Side-chain substitutions in an antibody Fv against a bacterial phosphoheptose isomerase

The target is a putative phosphoheptose isomerase from bacteria, and the sequence shown may be a single domain of it.

Target sequence: MEKVFKNFTELYLKNLVSSFEPKIIEKIEILANDLNLSWKNGANVFICGNGGSAGNAMHIANDFHYGVGCKRDPQSNDIKNKPGIKIIALPSNPSIITCLANDIGYENIYSHQLKVLGNLNDILIVLSGSGNSKNVINAIVEAHKIGIKTYSITAFDGGKCKEISKENIHFEINDMQIAEDTQLILFHMCMQWLSNTNNQEIE

Starting Fv: VH: QVQLVQSGAEVKKPGASVKVSCKASGYTSTFKFIQWVRQAPGQGLEWMGEIGSLLFPPEYTENFKDRVTMTRDTSTSTVYMELSSLRSEDTAVYYCAREKITAGYFLFFDVWGQGTLVTVSS VL: DIQMTQSPSSLSASVGDRVTITCGASENIDNYLNWYQQKPGKAPKLLIYGASSLYDGVPSRFSGSGSGTDFTLTISSLQPEDFATYYCQNTLDFPLTFGQGTKVEIK

The site is a largely helical stretch of the target from Lys3 to Pro22, together with nearby Glu172, Asp175 and Ile178. It mixes nonpolar side chains, including Val4, Leu11 and Val17, with charged ones such as Lys3 and Lys14. Antibody residues are labelled VH or VL and numbered sequentially along each chain; unlabelled residues belong to the target. Every structure and outcome here is a prediction from a computer model of the interface, not a measurement. Each design is built from, and compared with, the best one so far, called the working design.

Design 1. Tyrosine goes in place of VH Phe33, which rests against Lys14, and leucine in place of VH Phe56, which lies across Leu13, Lys14 and Val17. The modelled interaction gets stronger, and this becomes the working design. VH Tyr33 still meets Lys14, whereas VH Leu56 retains only Val17, and VH Lys32 stops packing against Ser18. These contacts do not explain the gain, although they suggest that position 56 needs no aromatic ring.

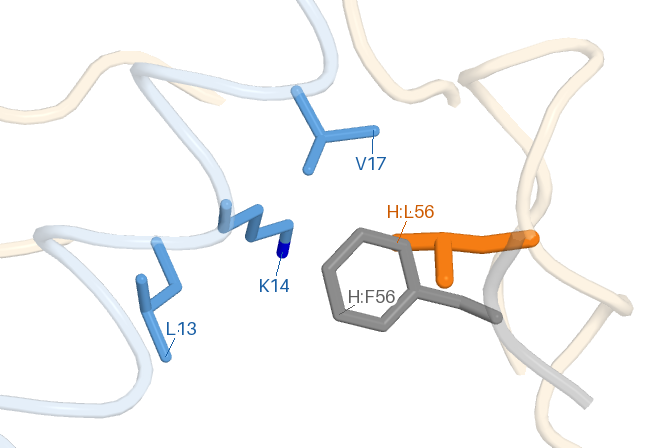
Leucine in place of VH Phe56 near Leu13, Lys14 and Val17, with the old side chain gray, the new one orange and target residues blue. These views use one predicted model apiece and draw its polar contacts as dashes; the discussion ignores those that don't recur across predictions.

Design 2. This design has valine in place of VH Leu107, isoleucine in place of VL Thr91 and asparagine in place of VL Leu92. VH Leu107 grazes Leu11 and Lys14, VL Thr91 grazes Asn7, and VL Leu92 sits against Lys3, Val4 and Asn7. The modelled interface deteriorates sharply. The Fv can no longer be placed reliably, so new contacts cannot be read. A polar amide may cover Val4 poorly, but the other substitutions could also be responsible.

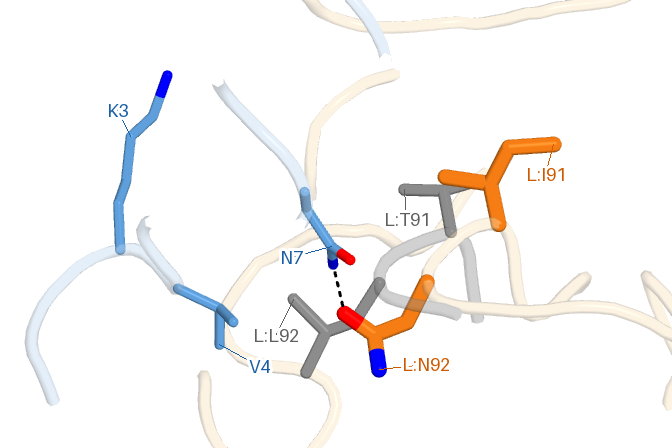
Asparagine in place of VL Leu92 and isoleucine in place of VL Thr91, with Lys3, Val4 and Asn7.

Design 3. Glutamine is put in place of VH Leu54, arginine in place of VH Tyr105, phenylalanine in place of VL Tyr32 and lysine in place of VL Leu92. VH Leu54 just reaches Pro22, and both VL residues touch Val4. VH Tyr105 nestles against Phe8, Leu11 and Tyr12 while hydrogen bonding to Asp175. The result is a much weaker modelled interaction, with no dependable binding geometry. Arginine probably cannot reproduce the ring's fit to that nonpolar patch, and the new lysine would bring positive charge toward Lys3.

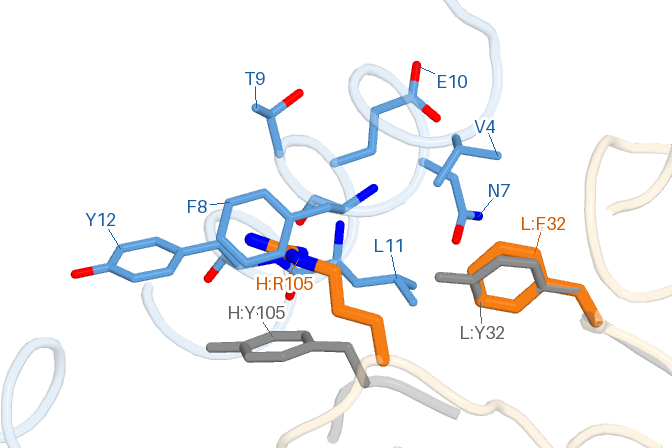
Arginine in place of VH Tyr105 and phenylalanine in place of VL Tyr32, overlaid on the earlier pose, near Val4, Phe8, Leu11 and Tyr12.

Design 4. The substitutions are arginine in place of VH Tyr33, isoleucine in place of VH Leu55, leucine in place of VH Glu99 and asparagine in place of VL Asp30. VH Tyr33 flanks Lys14, with which VH Glu99 forms a salt bridge; VH Leu55 touches Val17, and VL Asp30 touches Val4. The modelled interaction weakens greatly, leaving the arrangement of the complex uncertain. One likely cause is that Lys14 loses an acidic partner and gains a positive neighbor.

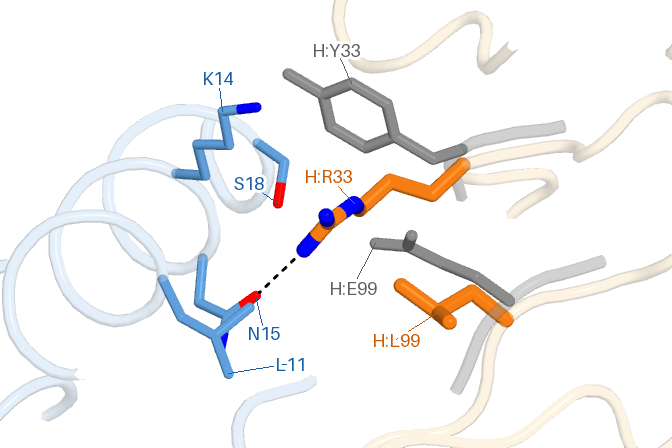
Arginine in place of VH Tyr33 and leucine in place of VH Glu99, with Leu11, Lys14, Asn15 and Ser18.

Design 5. Aspartate stands in place of VH Glu99, the partner of Lys14, and serine in place of VH Ile101, which leans on Leu11. Again the modelled interface deteriorates severely, and no trustworthy pose emerges. Aspartate preserves the charge but is a methylene shorter and may not reach the lysine, while serine offers Leu11 little nonpolar surface. Either could account for the loss.

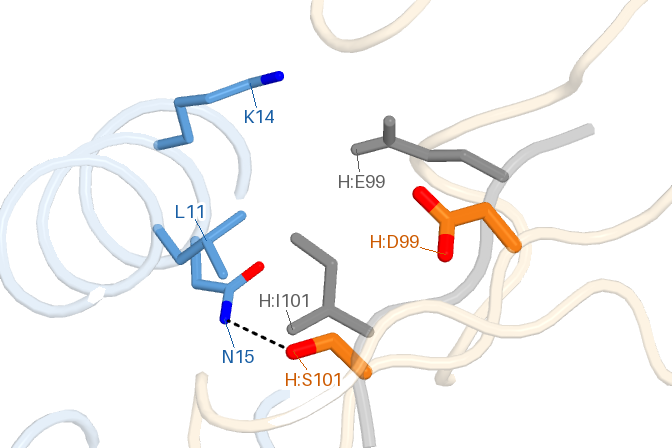
Serine in place of VH Ile101 and aspartate in place of VH Glu99, beside Leu11, Lys14 and Asn15.

Design 6. Here arginine is in place of VH Leu56, which touches Val17, and valine in place of VH Ile101, which touches Leu11. The modelled interaction gets far weaker, and the Fv has no settled position. Arginine puts a charge where nonpolar phenylalanine and leucine have both served, probably close to Lys14. Valine may also leave a gap beside Leu11.

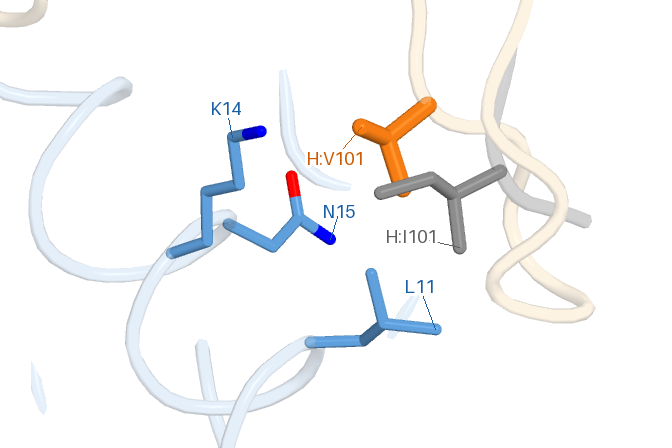
Valine in place of VH Ile101, with Leu11, Lys14 and Asn15.

Design 7. Arginine in place of VH Tyr33 is combined with aspartate in place of VH Ser53 and asparagine in place of VH Glu99. The original tyrosine and glutamate attend Lys14, and the serine brushes Val17 and Ser18. A steep deterioration of the modelled interface follows, without a credible pose. As in design 4, the surroundings of Lys14 become more positive, which plausibly disfavors docking, though the new aspartate could contribute.

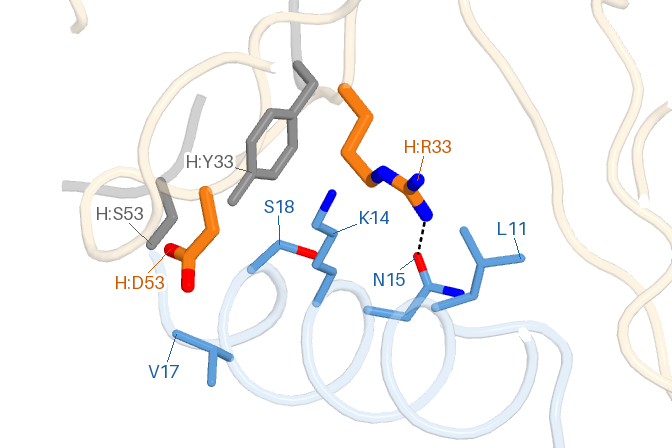
Arginine in place of VH Tyr33 and aspartate in place of VH Ser53, near Lys14, Val17 and Ser18.

Design 8. Lysine goes in place of VH Tyr27 and arginine in place of VH Lys32, both of which lie in marginal contact with Glu172. The modelled interaction is essentially unchanged, and the working design stays. VH Lys27 makes no lasting contact. VH Arg32 forms a salt bridge with Glu21, hydrogen bonds to the backbone of Ser18 and Glu172, and lies against Ser18 and Ser19. These polar contacts may merely repay the cost of displacing water, or the other substitution may offset them.

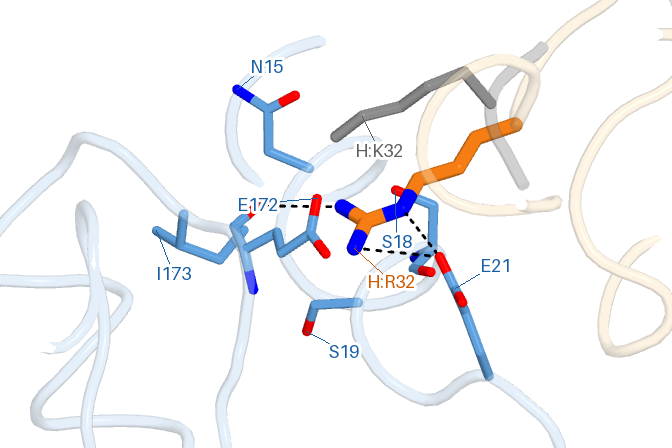
Arginine in place of VH Lys32, among Ser18, Ser19, Glu21 and Glu172.

Design 9. This design carries phenylalanine in place of VH Ser29, proline in place of VH Leu54, glutamate in place of VL Tyr55 and tyrosine in place of VL Leu96. VH Ser29 hydrogen bonds to Glu172 and VH Leu54 skims Pro22; neither VL residue regularly meets the target. The modelled interface improves, and all the substitutions are carried forward. None of the new side chains touches the target consistently, so any benefit is presumably indirect, perhaps through loop shape or the pairing of VH with VL.

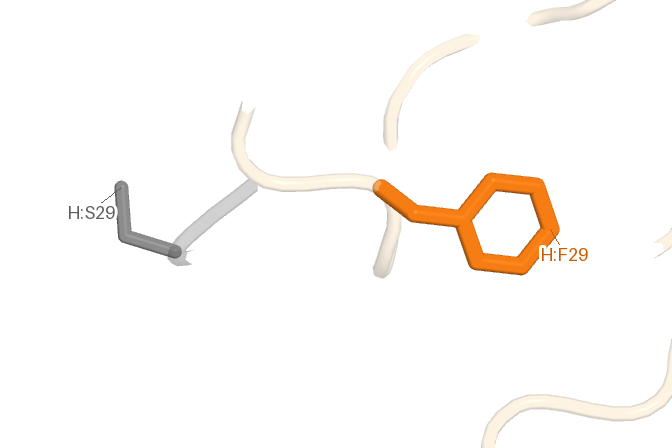
Phenylalanine in place of VH Ser29, with the earlier binder overlaid on the new pose and no target residue near enough to draw.

Design 10. Methionine is put in place of VH Leu107, at the fringe of Leu11 and Lys14, and valine in place of VL Leu92, which here contacts Lys3 and Val4. The modelled interaction gets weaker, so neither is kept. VH Met107 settles against Leu11, and VL Val92 still meets Lys3 and Val4. With no obvious contact lost, the cause is unclear; the shorter valine or the more flexible methionine may fit less snugly.

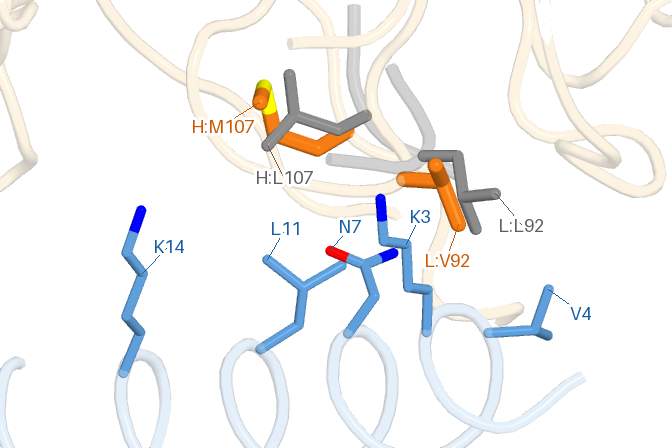
Valine in place of VL Leu92 and methionine in place of VH Leu107, with Lys3, Val4, Asn7, Leu11 and Lys14.

Design 11. The substitutions are threonine in place of VH Phe31, lysine in place of VL Asn31 and lysine in place of VL Phe94. VH Phe31 spreads over Ser18, Phe20, Glu21 and Pro22, while the VL residues have no persistent target contact. The modelled interaction strengthens, making this the working design. VH Thr31 now rests on Glu172, and VH Thr28 gains a hydrogen bond to it, suggesting that the smaller side chain lets this loop reseat. VL Lys31 remains clear of the target, and VL Lys94 approaches the like charge of Lys14, so the gain may come despite that lysine.

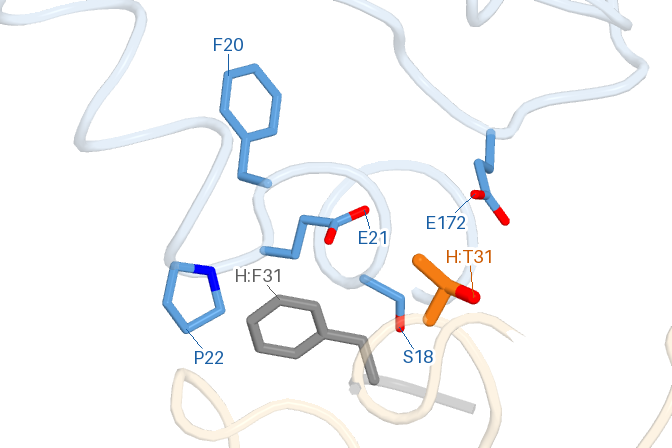
Threonine in place of VH Phe31, with Ser18, Phe20, Glu21, Pro22 and Glu172.

Design 12. Aspartate goes in place of VH Ser53, valine in place of VL Tyr32 and phenylalanine in place of VL Leu92. The serine borders Val17 and Ser18, the tyrosine covers Val4, and the leucine meets Lys3, Val4 and Asn7. The modelled interface deteriorates drastically and yields no reliable geometry. Shrinking one side chain beside Val4 while enlarging another may spoil the fit, and the aspartate may be poorly suited to lie near Val17.

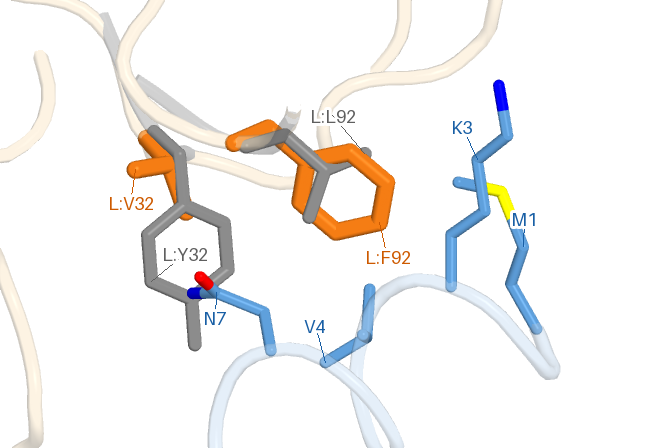
Phenylalanine in place of VL Leu92 and valine in place of VL Tyr32, overlaid on the earlier pose, near Lys3, Val4 and Asn7.

Design 13. Phenylalanine in place of VH Ser53 accompanies arginine in place of VH Leu107 and valine in place of VL Tyr32. The old residues respectively skirt Val17 and Ser18, press on Leu11, and cover Val4. The modelled interaction is much weaker, and its pose is unresolved. Arginine would put a charge against nonpolar Leu11 and near Lys14, although crowding at VH position 53 or exposure of Val4 could matter as much.

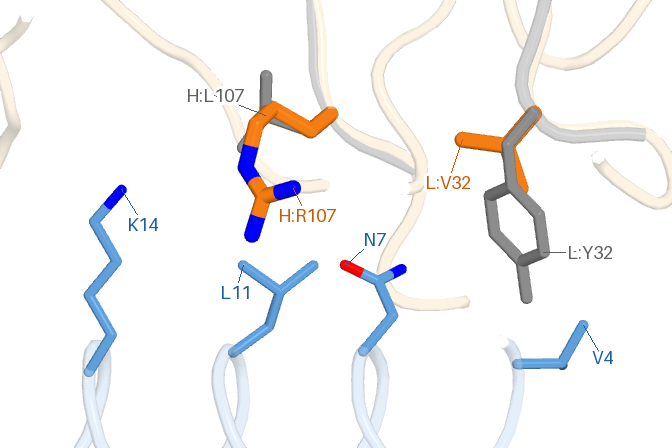
Arginine in place of VH Leu107 and valine in place of VL Tyr32, overlaid on the earlier pose, with Val4, Asn7, Leu11 and Lys14.

Design 14. Asparagine stands in place of VH Ser53, beside Val17 and Ser18; arginine in place of VH Leu107, against Leu11; and glutamine in place of VL Leu92, against Lys3, Val4 and Asn7. The modelled interface suffers a large deterioration, with no convincing placement of the Fv. Replacing both leucines with polar side chains probably sacrifices nonpolar packing. Every larger residue tried at VH position 53 also accompanies a steep loss, hinting at limited room, though none is tested alone.

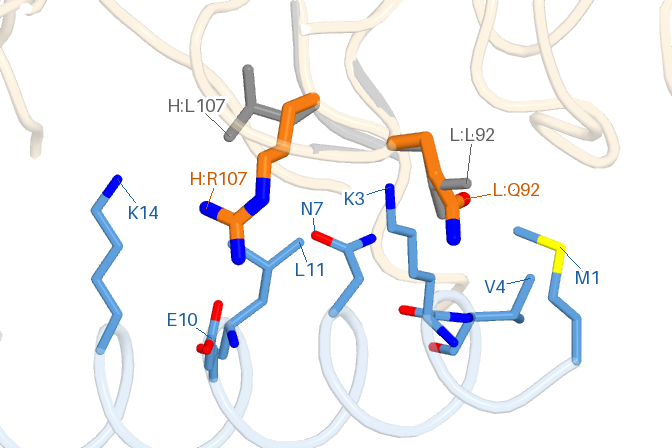
Glutamine in place of VL Leu92 and arginine in place of VH Leu107, overlaid on the earlier pose, near Lys3, Val4, Asn7, Leu11 and Lys14.

The best overall is design 11, which includes the substitutions of designs 1 and 9. Its modelled interaction is far stronger than that of the starting Fv, and its interface is predicted with moderate confidence.

Final Fv: VH: QVQLVQSGAEVKKPGASVKVSCKASGYTFTTKYIQWVRQAPGQGLEWMGEIGSPLLPPEYTENFKDRVTMTRDTSTSTVYMELSSLRSEDTAVYYCAREKITAGYFLFFDVWGQGTLVTVSS VL: DIQMTQSPSSLSASVGDRVTITCGASENIDKYLNWYQQKPGKAPKLLIYGASSLEDGVPSRFSGSGSGTDFTLTISSLQPEDFATYYCQNTLDKPYTFGQGTKVEIK

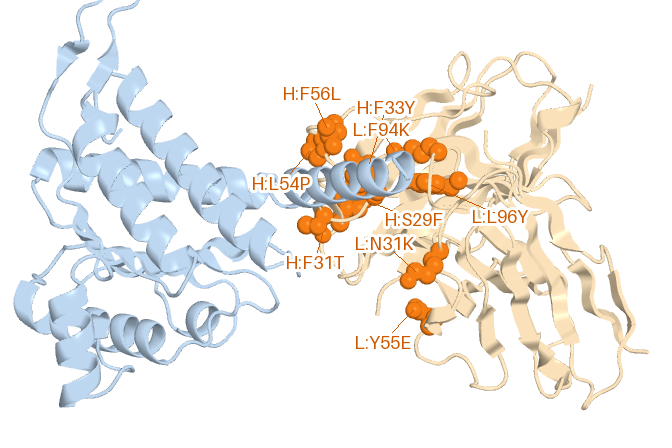
The final complex, with the target pale blue, the Fv pale orange and side chains that differ from the start as orange spheres.

Because substitutions always come in groups, preferences at single positions are inferences. The predictions favor acidic partners for the target's lysines: VH Glu50 and VH Glu99 for Lys14, and VL Glu27 and VL Asp93 for Lys3. They favor an aromatic ring at VH 33 beside Lys14, and VH Tyr105 joining the Phe8, Leu11 and Tyr12 patch to Asp175. Nonpolar side chains of the right size complete the interface: VH Ile101 and VH Leu107 on Leu11, VH Leu55 and VH Leu56 on Val17, and VL Tyr32 and VL Leu92 on Val4. Near Glu172, the small polar VH Thr28 and VH Thr31 appear suitable.

The predictions disfavor shortening or neutralizing VH Glu99, enlarging VH Ser53, replacing VL Tyr32 or VL Leu92, and putting arginine at VH 33, 56, 105 or 107. The predicted gains all come in designs that leave the salt bridges and the packing around Val4 and Leu11 in place while adjusting the residues around them.